Nanobody mutations against a PAS domain S-box protein

The surface covered by this nanobody is a patch of short helices and loops beside a strand, where acidic side chains mix with leucines and a few basic residues. It belongs to a PAS domain S-box protein from Chloroflexota, and the sequence shown may be a single domain of that protein.

Target: MNLHGKGQATEKSPYDASNELYQALFEQAADGIFIADAQGKYVEVNRCGCEMLGYTREEILALSMADLIPDEDVPLELDTLRASGTLLKERRLRCKDGRLLPVEISARVATASIRVTRIATCD

Starting nanobody: QVQLQESGGGLVQAGGSLRLSCAASGSISDFSRMGWYRQAPGKEREFVAAILRFGVLEYADSVKGRFTISRDNAKNTVYLQMNSLKPEDTAVYYCAVRELGSQRYSYWGQGTQVTVSS

Predicted starting complex, target first:
Amino acid sequence: MNLHGKGQATEKSPYDASNELYQALFEQAADGIFIADAQGKYVEVNRCGCEMLGYTREEILALSMADLIPDEDVPLELDTLRASGTLLKERRLRCKDGRLLPVEISARVATASIRVTRIATCD
Amino acid sequence: QVQLQESGGGLVQAGGSLRLSCAASGSISDFSRMGWYRQAPGKEREFVAAILRFGVLEYADSVKGRFTISRDNAKNTVYLQMNSLKPEDTAVYYCAVRELGSQRYSYWGQGTQVTVSS
């Protein structure tokens, strides 16, 4: 019996079930999660990431990490991040409505991915 | 390649207004920011205002509420309306374009002088 009342009789493969769990955990995380390639272009973002900045997913995926940093602020420290593998920094991100949102960025280089971590919960 | 030409600078009394224009040659469809920097004698070049991708506006704190940036897509032109000018606004104003994903502005105009007398 599906707890969500779907009444599905179809058995899902273990691979499909694991992928669905990953997507739910990623999308429903309380922190904004942003994944970028080695050049800093966004390749994934979760729901909280979009909502905190006021962008759609498609809009975020058309941007790079540098595009969200105010021109007045210190530029991205990608060289430092690549050298140490991690970066923890307080920044301000430009929201679509023009607000500056204070954030704490916890970035980690894994497979050319950088994760920006929490500032506020989404709902 | 993009070339930028500023106009509209000049001499104005404090409290006055000026409107700067920046005409871009060619198409700038993949910009991250189009905007203005200024440099006063003996100082570093500083950010003034920008139009970001998707129409987001960004202003330096020193000009917020006094300056308004806008763009005419049909004319491929960016404007800076400068109101309530102060002597501290005296500088050469440069138009600049930063391409998407870049951390640096790749295209700069030659600059236009703005002088605000007290």

All structures here are modeled, and every effect on binding is a prediction, not a measurement. Residues are numbered sequentially along each chain, without an antibody numbering scheme. Mutations are always in the nanobody, whose binding loops are CDR1, CDR2 and CDR3. Each variant is built on and compared with the incumbent, the best design so far.

1. What happens with proline in place of Glu58 and lysine in place of Tyr59 in CDR2, plus methionine in place of Leu100 in CDR3? Result: predicted binding is much weaker, and the variant has no reliable pose. In the incumbent, Glu58 forms a salt bridge with target Arg94, rests against target Pro70 and hydrogen-bonds to the backbone of target Asp71. Tyr59 grazes target Glu72, and Leu100 lies against target Leu63. Proline cannot keep the salt bridge, a plausible cause, although the three mutations are not separated.

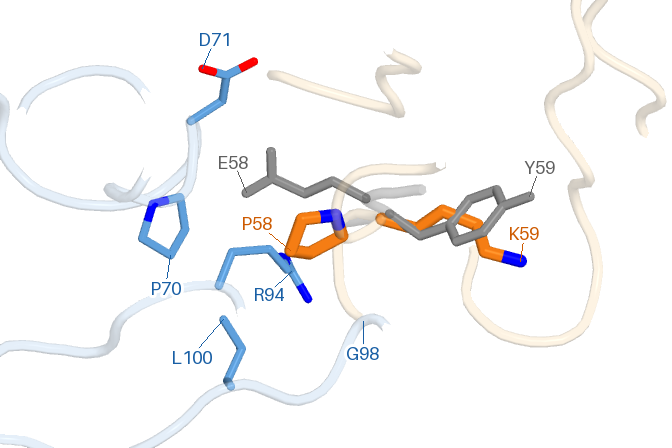
Proline in place of Glu58 and lysine in place of Tyr59, overlaid on the incumbent's pose near target Pro70, Asp71 and Arg94, with old side chains gray, new ones orange and target residues blue. These views use one predicted model apiece and draw its polar contacts as dashes; a bond that most other predictions lack is treated as absent in the text.

2. How does the design fare with valine in place of Phe54 in CDR2 and leucine in place of Arg98 in CDR3? Result: much weaker predicted binding, with no dependable placement on the target. The incumbent's Phe54 covers target Glu59, Ala62 and Leu63, while Arg98 pairs with target Asp71 and hydrogen-bonds to the backbone of target Ala66. Losing either the broad ring or the positive charge could account for the drop.

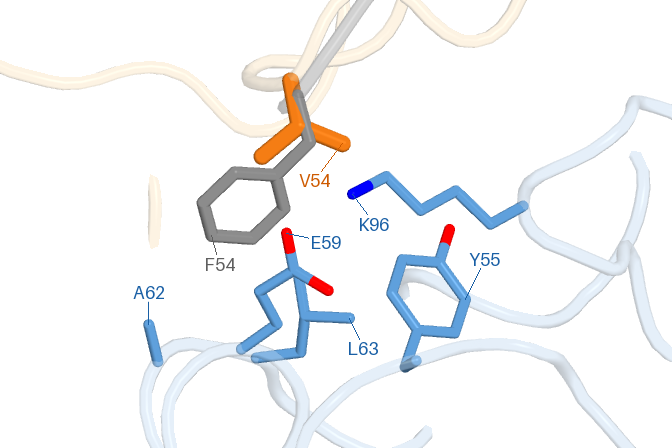
Valine in place of Phe54, overlaid on the incumbent's pose beside target Glu59, Ala62 and Leu63.

3. What follows from lysine in place of Arg53 in CDR2, with alanine in place of Gly101 and aspartate in place of Ser102 in CDR3? Result: predicted binding is about the same, so the incumbent stays. Lysine leans on target Leu63 as arginine does, since both have a long hydrocarbon stem. Ala101 gains a backbone hydrogen bond to target Ser64 without evident benefit, and position 102 still only brushes target Ala66.

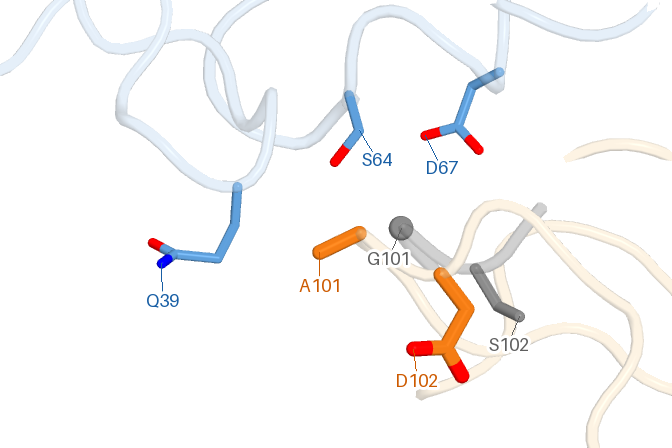
Alanine in place of Gly101 and aspartate in place of Ser102, with target Gln39, Ser64 and Asp67.

4. What does isoleucine in place of Phe54 do in CDR2? Result: predicted binding becomes much weaker, and the pose is uncertain. This mutation stands alone, so it shows that hydrophobicity is not enough here. The flat ring probably spreads over target Glu59, Ala62 and Leu63 in a way that shorter, branched isoleucine and valine cannot.

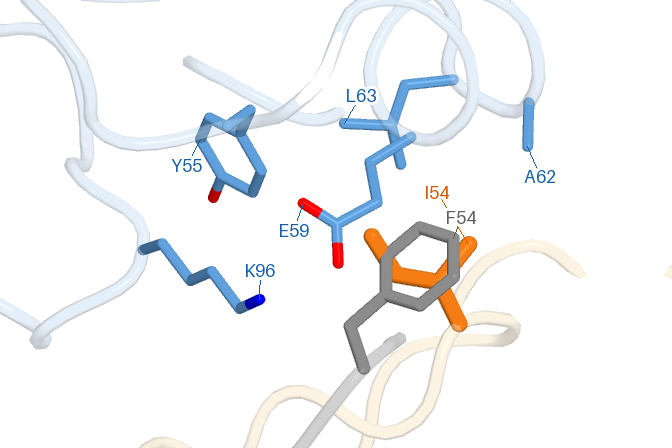
Isoleucine in place of Phe54, near target Tyr55, Glu59, Ala62 and Leu63.

5. What about aspartate in place of Gly55 in CDR2, with alanine in place of Ser102 and glutamate in place of Gln103 in CDR3? Result: predicted binding is stronger, and all three mutations enter the incumbent. Gln103 lies against target Leu76 and hydrogen-bonds to its backbone. Glu103 keeps the packing but bonds to the backbone of target Glu77 and Leu78, plausibly because a carboxylate readily accepts bonds from backbone NH groups. Position 55 makes no lasting contact, position 102 still skims target Ala66, and Phe54 loses its packing on target Ala62. Glu103 is the likeliest contributor, but it is not tested alone.

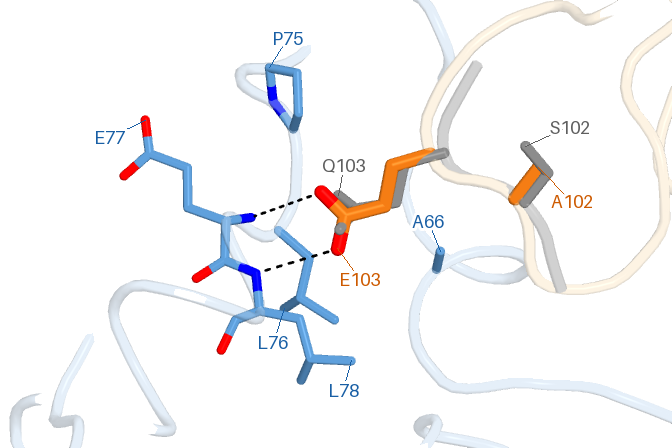
Glutamate in place of Gln103 and alanine in place of Ser102, with target Ala66, Leu76, Glu77 and Leu78.

6. What comes of asparagine in place of Ser32 in CDR1, with tyrosine in place of Arg53 and valine in place of Leu57 in CDR2? Result: the prediction is for much weaker binding, without a trustworthy pose. In the incumbent, Ser32 hydrogen-bonds to target Asp67, Arg53 rests on target Leu63, and Leu57 hardly reaches target Gly98. Extra bulk at 32 or a rigid ring at 53 may fit poorly, but no single mutation can be blamed.

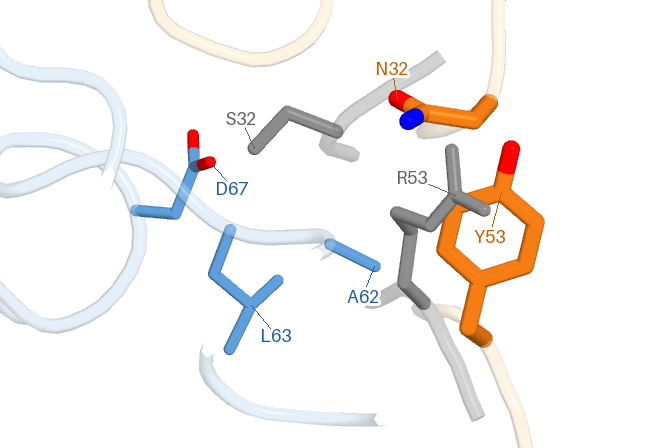
Tyrosine in place of Arg53 and asparagine in place of Ser32, overlaid on the incumbent's pose near target Ala62, Leu63 and Asp67.

7. What is the effect of proline in place of Ser32, arginine in place of Val56 and tyrosine in place of Arg98, one in each CDR? Result: predicted binding is far weaker, and the model settles on no clear pose. The incumbent's Val56 sits against target Arg94 and Lys96, where another positive charge would likely be repelled. The variant also gives up the Ser32 hydroxyl that bonds to target Asp67 and the Arg98 charge that pairs with target Asp71. Any of these could matter.

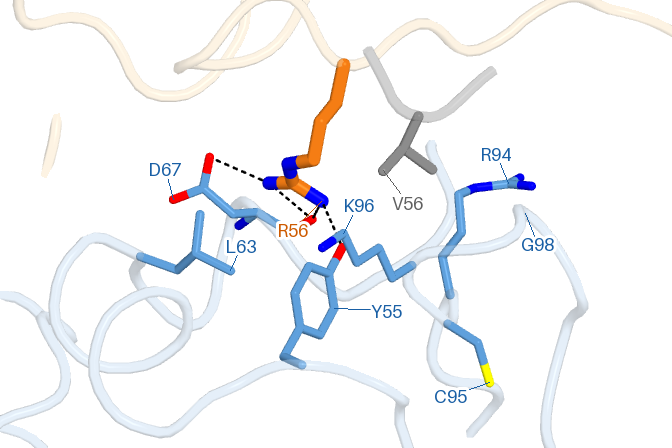
Arginine in place of Val56, near target Arg94, Cys95 and Lys96.

8. How does serine in place of Ala50 in CDR2 perform? Result: stronger predicted binding makes this the incumbent. Alanine makes only glancing contact with target Asp71, whereas serine hydrogen-bonds to it. The hydroxyl appears to give that carboxylate another partner for very little added volume. Arg53 also gains a hydrogen bond to the backbone of target Ala62.

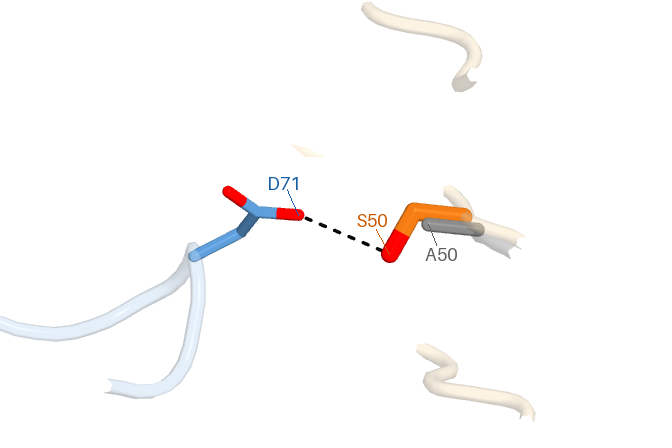
Serine in place of Ala50, beside target Asp71.

9. What happens with serine in place of Arg33 in CDR1? Result: predicted binding is essentially unchanged, and Arg33 is retained. Arginine forms a salt bridge with target Asp71 and hydrogen-bonds to the backbone of target Asp67 and Ile69, while serine merely grazes Asp71. Rearrangement may compensate: Leu52 takes over packing against target Arg94 from Glu58, which gains contacts with target Asp71 and Glu72. A well-connected residue is not necessarily indispensable.

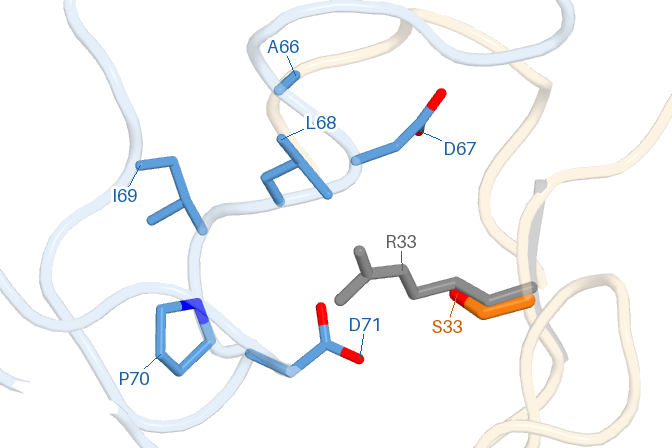
Serine in place of Arg33, with target Asp67, Ile69 and Asp71.

10. What follows from lysine in place of Arg53 in CDR2 and proline in place of Leu100 in CDR3? Result: predicted binding is stronger, and both mutations are carried forward. Lysine stays against target Leu63 but lacks arginine's bond to target Ala62. Leu100 by now only skims target Ala62 and Asp67, and proline has no steady contact. Elsewhere, framework Tyr37 gains a hydrogen bond to target Asp71, and Ser32 loses its bond to target Asp67. These contacts do not clearly explain the gain. Proline may stiffen CDR3 usefully, but its effect is not isolated.

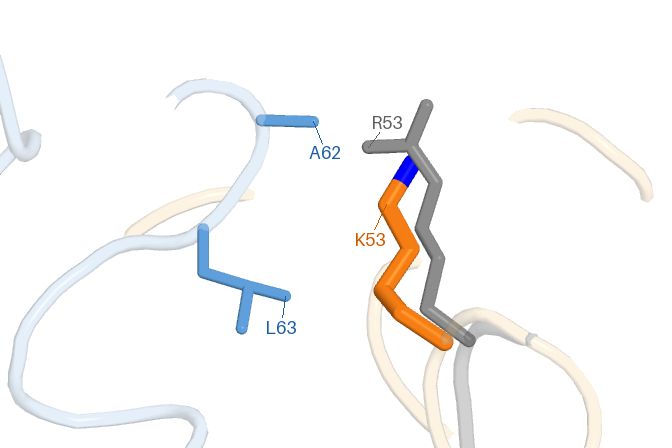
Lysine in place of Arg53, beside target Ala62 and Leu63.

11. What does proline in place of Ser50 do in CDR2? Result: binding is predicted to be much weaker, and no convincing pose emerges. Proline removes the hydroxyl that bonds to target Asp71. Alanine also lacks that group yet supports a pose, so proline probably disturbs the local backbone as well.

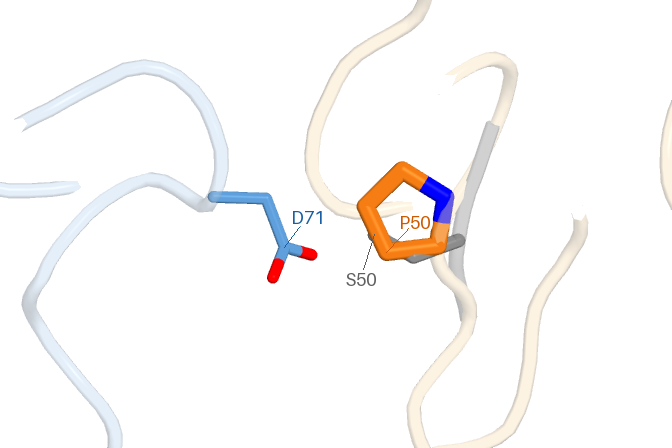
Proline in place of Ser50, overlaid on the incumbent's pose beside target Asp71.

12. How does the design fare with glycine in place of Ala102 and isoleucine in place of Glu103 in CDR3? Result: much weaker predicted binding. Glu103 packs against target Leu76 and bonds to the backbone of target Leu78. Isoleucine cannot make that bond and only brushes target Ala66, Leu76 and Leu78. Position 102 keeps its faint contact with target Ala66, and Tyr37 loses its bond to target Asp71. The polar tip at 103 seems valuable despite the neighboring leucines, though glycine may also loosen the loop.

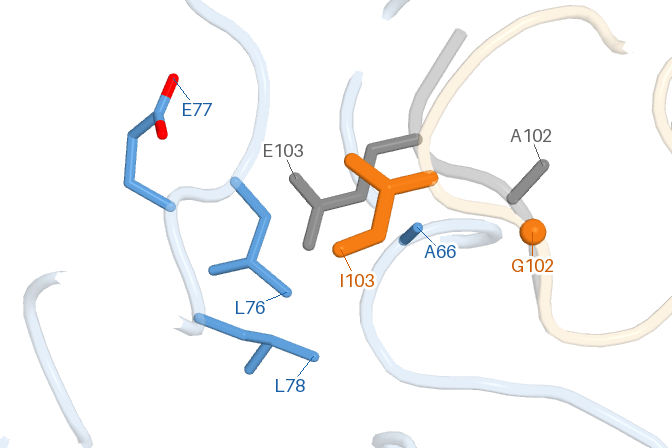
Isoleucine in place of Glu103 and glycine in place of Ala102, with target Ala66, Leu76 and Leu78.

13. What about asparagine in place of Ser106 in CDR3? Result: predicted binding holds roughly level, and the incumbent remains. Neither side chain makes lasting contact with the target. The bond from Tyr37 to target Asp71 disappears here too, which suggests that it contributes little by itself.

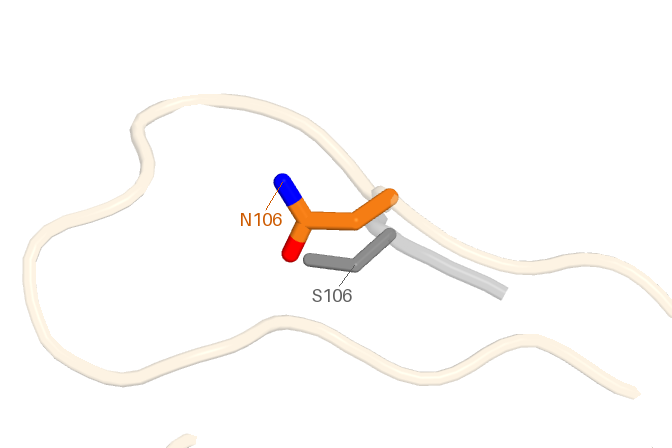
Asparagine in place of Ser106, with no target residue close enough to draw.

14. What is the effect of histidine in place of Ser50 in CDR2? Result: predicted binding is far weaker, with the pose left in doubt. Histidine can form hydrogen bonds, but its ring is probably too large for the space where serine meets target Asp71.

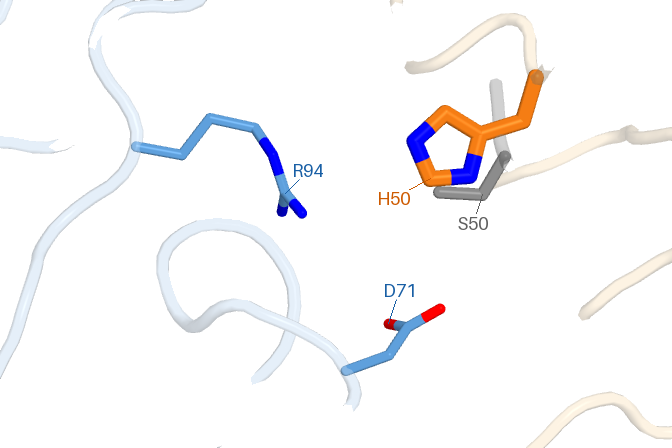
Histidine in place of Ser50, near target Asp71 and Arg94.

15. What comes of glutamine in place of Leu52 in CDR2? Result: there is no appreciable change in predicted binding, and leucine stays. Leu52 packs against target Arg94, whereas glutamine lightly touches target Asp67. Arg33 adds a hydrogen bond to the backbone of target Ala66. The leucine contact appears either minor or offset by this adjustment.

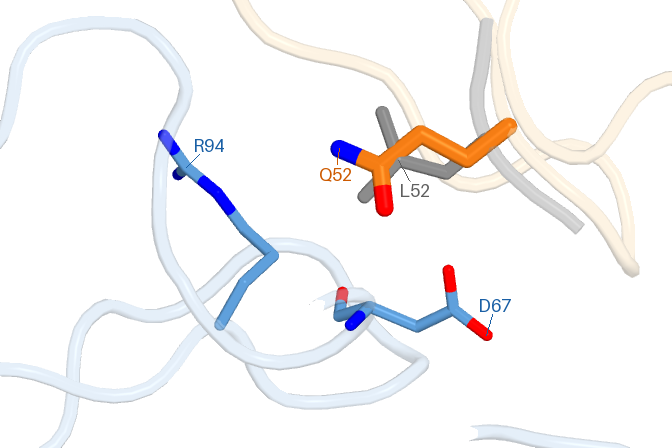
Glutamine in place of Leu52, with target Asp67 and Arg94.

16. What happens when glutamine in place of Leu52 is combined with lysine in place of Gly101 in CDR3? Result: predicted binding turns much weaker. Gln52 trades leucine's packing on target Arg94 for a hydrogen bond to target Asp67. Gly101 just reaches target Ser64, but Lys101 lies against target Lys41, bringing positive charges together. Glu58 gains a bond to the backbone of target Glu72, yet both it and the nanobody's Asp61 now sit near that residue's negative charge. Tyr37 loses its bond to target Asp71. Since Gln52 alone is neutral, Lys101 is the likely cause, by itself or in combination.

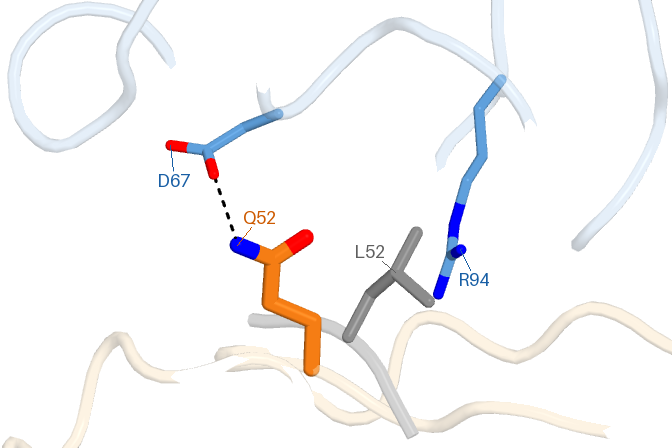
Glutamine in place of Leu52 in the double variant, with target Asp67 and Arg94.

17. What follows from valine in place of Arg33 in CDR1 and tyrosine in place of Ser50 in CDR2? Result: the variant has much weaker predicted binding and no reliable pose. Both original side chains engage target Asp71, through a salt bridge and a hydrogen bond respectively. Serine is tolerated at 33 while histidine is not at 50, so crowding by tyrosine is the likelier explanation, though valine may contribute.

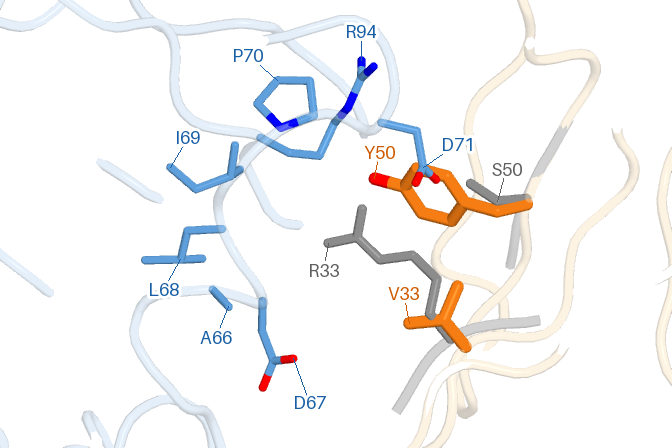
Valine in place of Arg33 and tyrosine in place of Ser50, overlaid on the incumbent's pose near target Asp67, Ile69, Asp71 and Arg94.

18. What does methionine in place of Val56 do in CDR2? Result: predicted binding is much weaker, and the variant cannot be placed with confidence. Compact valine nestles against target Arg94 and Lys96. Methionine is uncharged, so length or shape is the probable difficulty, and this may also apply to arginine in variant 7.

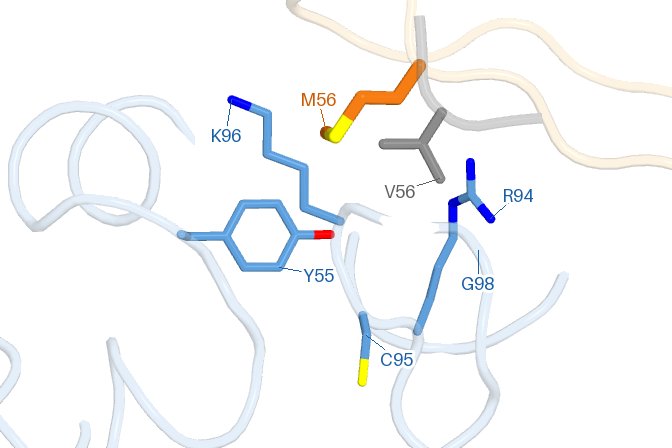
Methionine in place of Val56, near target Arg94, Cys95 and Lys96.

The best design overall is variant 10, which carries Ser50, Lys53, Asp55, Pro100, Ala102 and Glu103. Its predicted binding is much stronger than that of the starting nanobody, and its modeled interface is moderately confident.

Final nanobody: QVQLQESGGGLVQAGGSLRLSCAASGSISDFSRMGWYRQAPGKEREFVASILKFDVLEYADSVKGRFTISRDNAKNTVYLQMNSLKPEDTAVYYCAVREPGAERYSYWGQGTQVTVSS

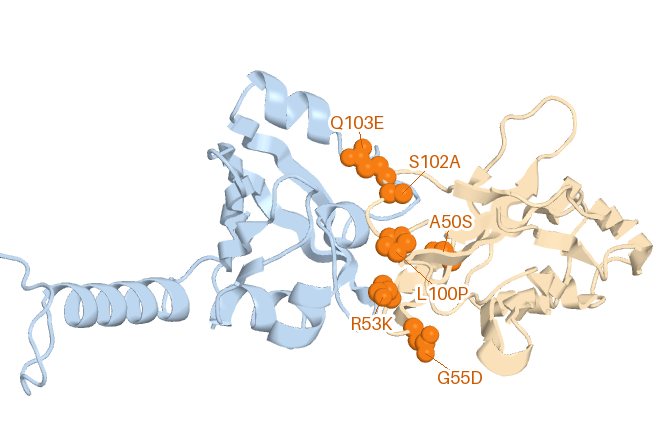
The whole final complex, with the target pale blue, the nanobody pale orange and side chains that differ from the start shown as orange spheres.

The predictions favor a binder that surrounds target Asp71 with hydrogen-bond donors and positive charge. Ser50, Tyr37, Tyr105, Arg33 and Arg98 supply these, while framework Phe47 packs against target Asp71 and Glu72. Position 50 does best with a small hydroxyl side chain. Arg33 can give way to serine, and Arg98 is never changed alone.

Around this center, the predictions favor an aromatic ring at 54 against target Tyr55, Glu59 and Leu63, and compact valine at 56 against target Arg94 and Lys96. With less certainty, because the mutations come in groups, they favor a long, flexible side chain at 53 on target Leu63, glutamate at 58 paired with target Arg94, and glutamate at 103 reaching the backbone of target Leu78. Positions 52 and 106 tolerate the polar replacements tried.

The predictions argue against proline or bulky rings at 50, branched aliphatic side chains at 54 and long ones at 56, and probably against lysine at 101 and a purely hydrophobic side chain at 103.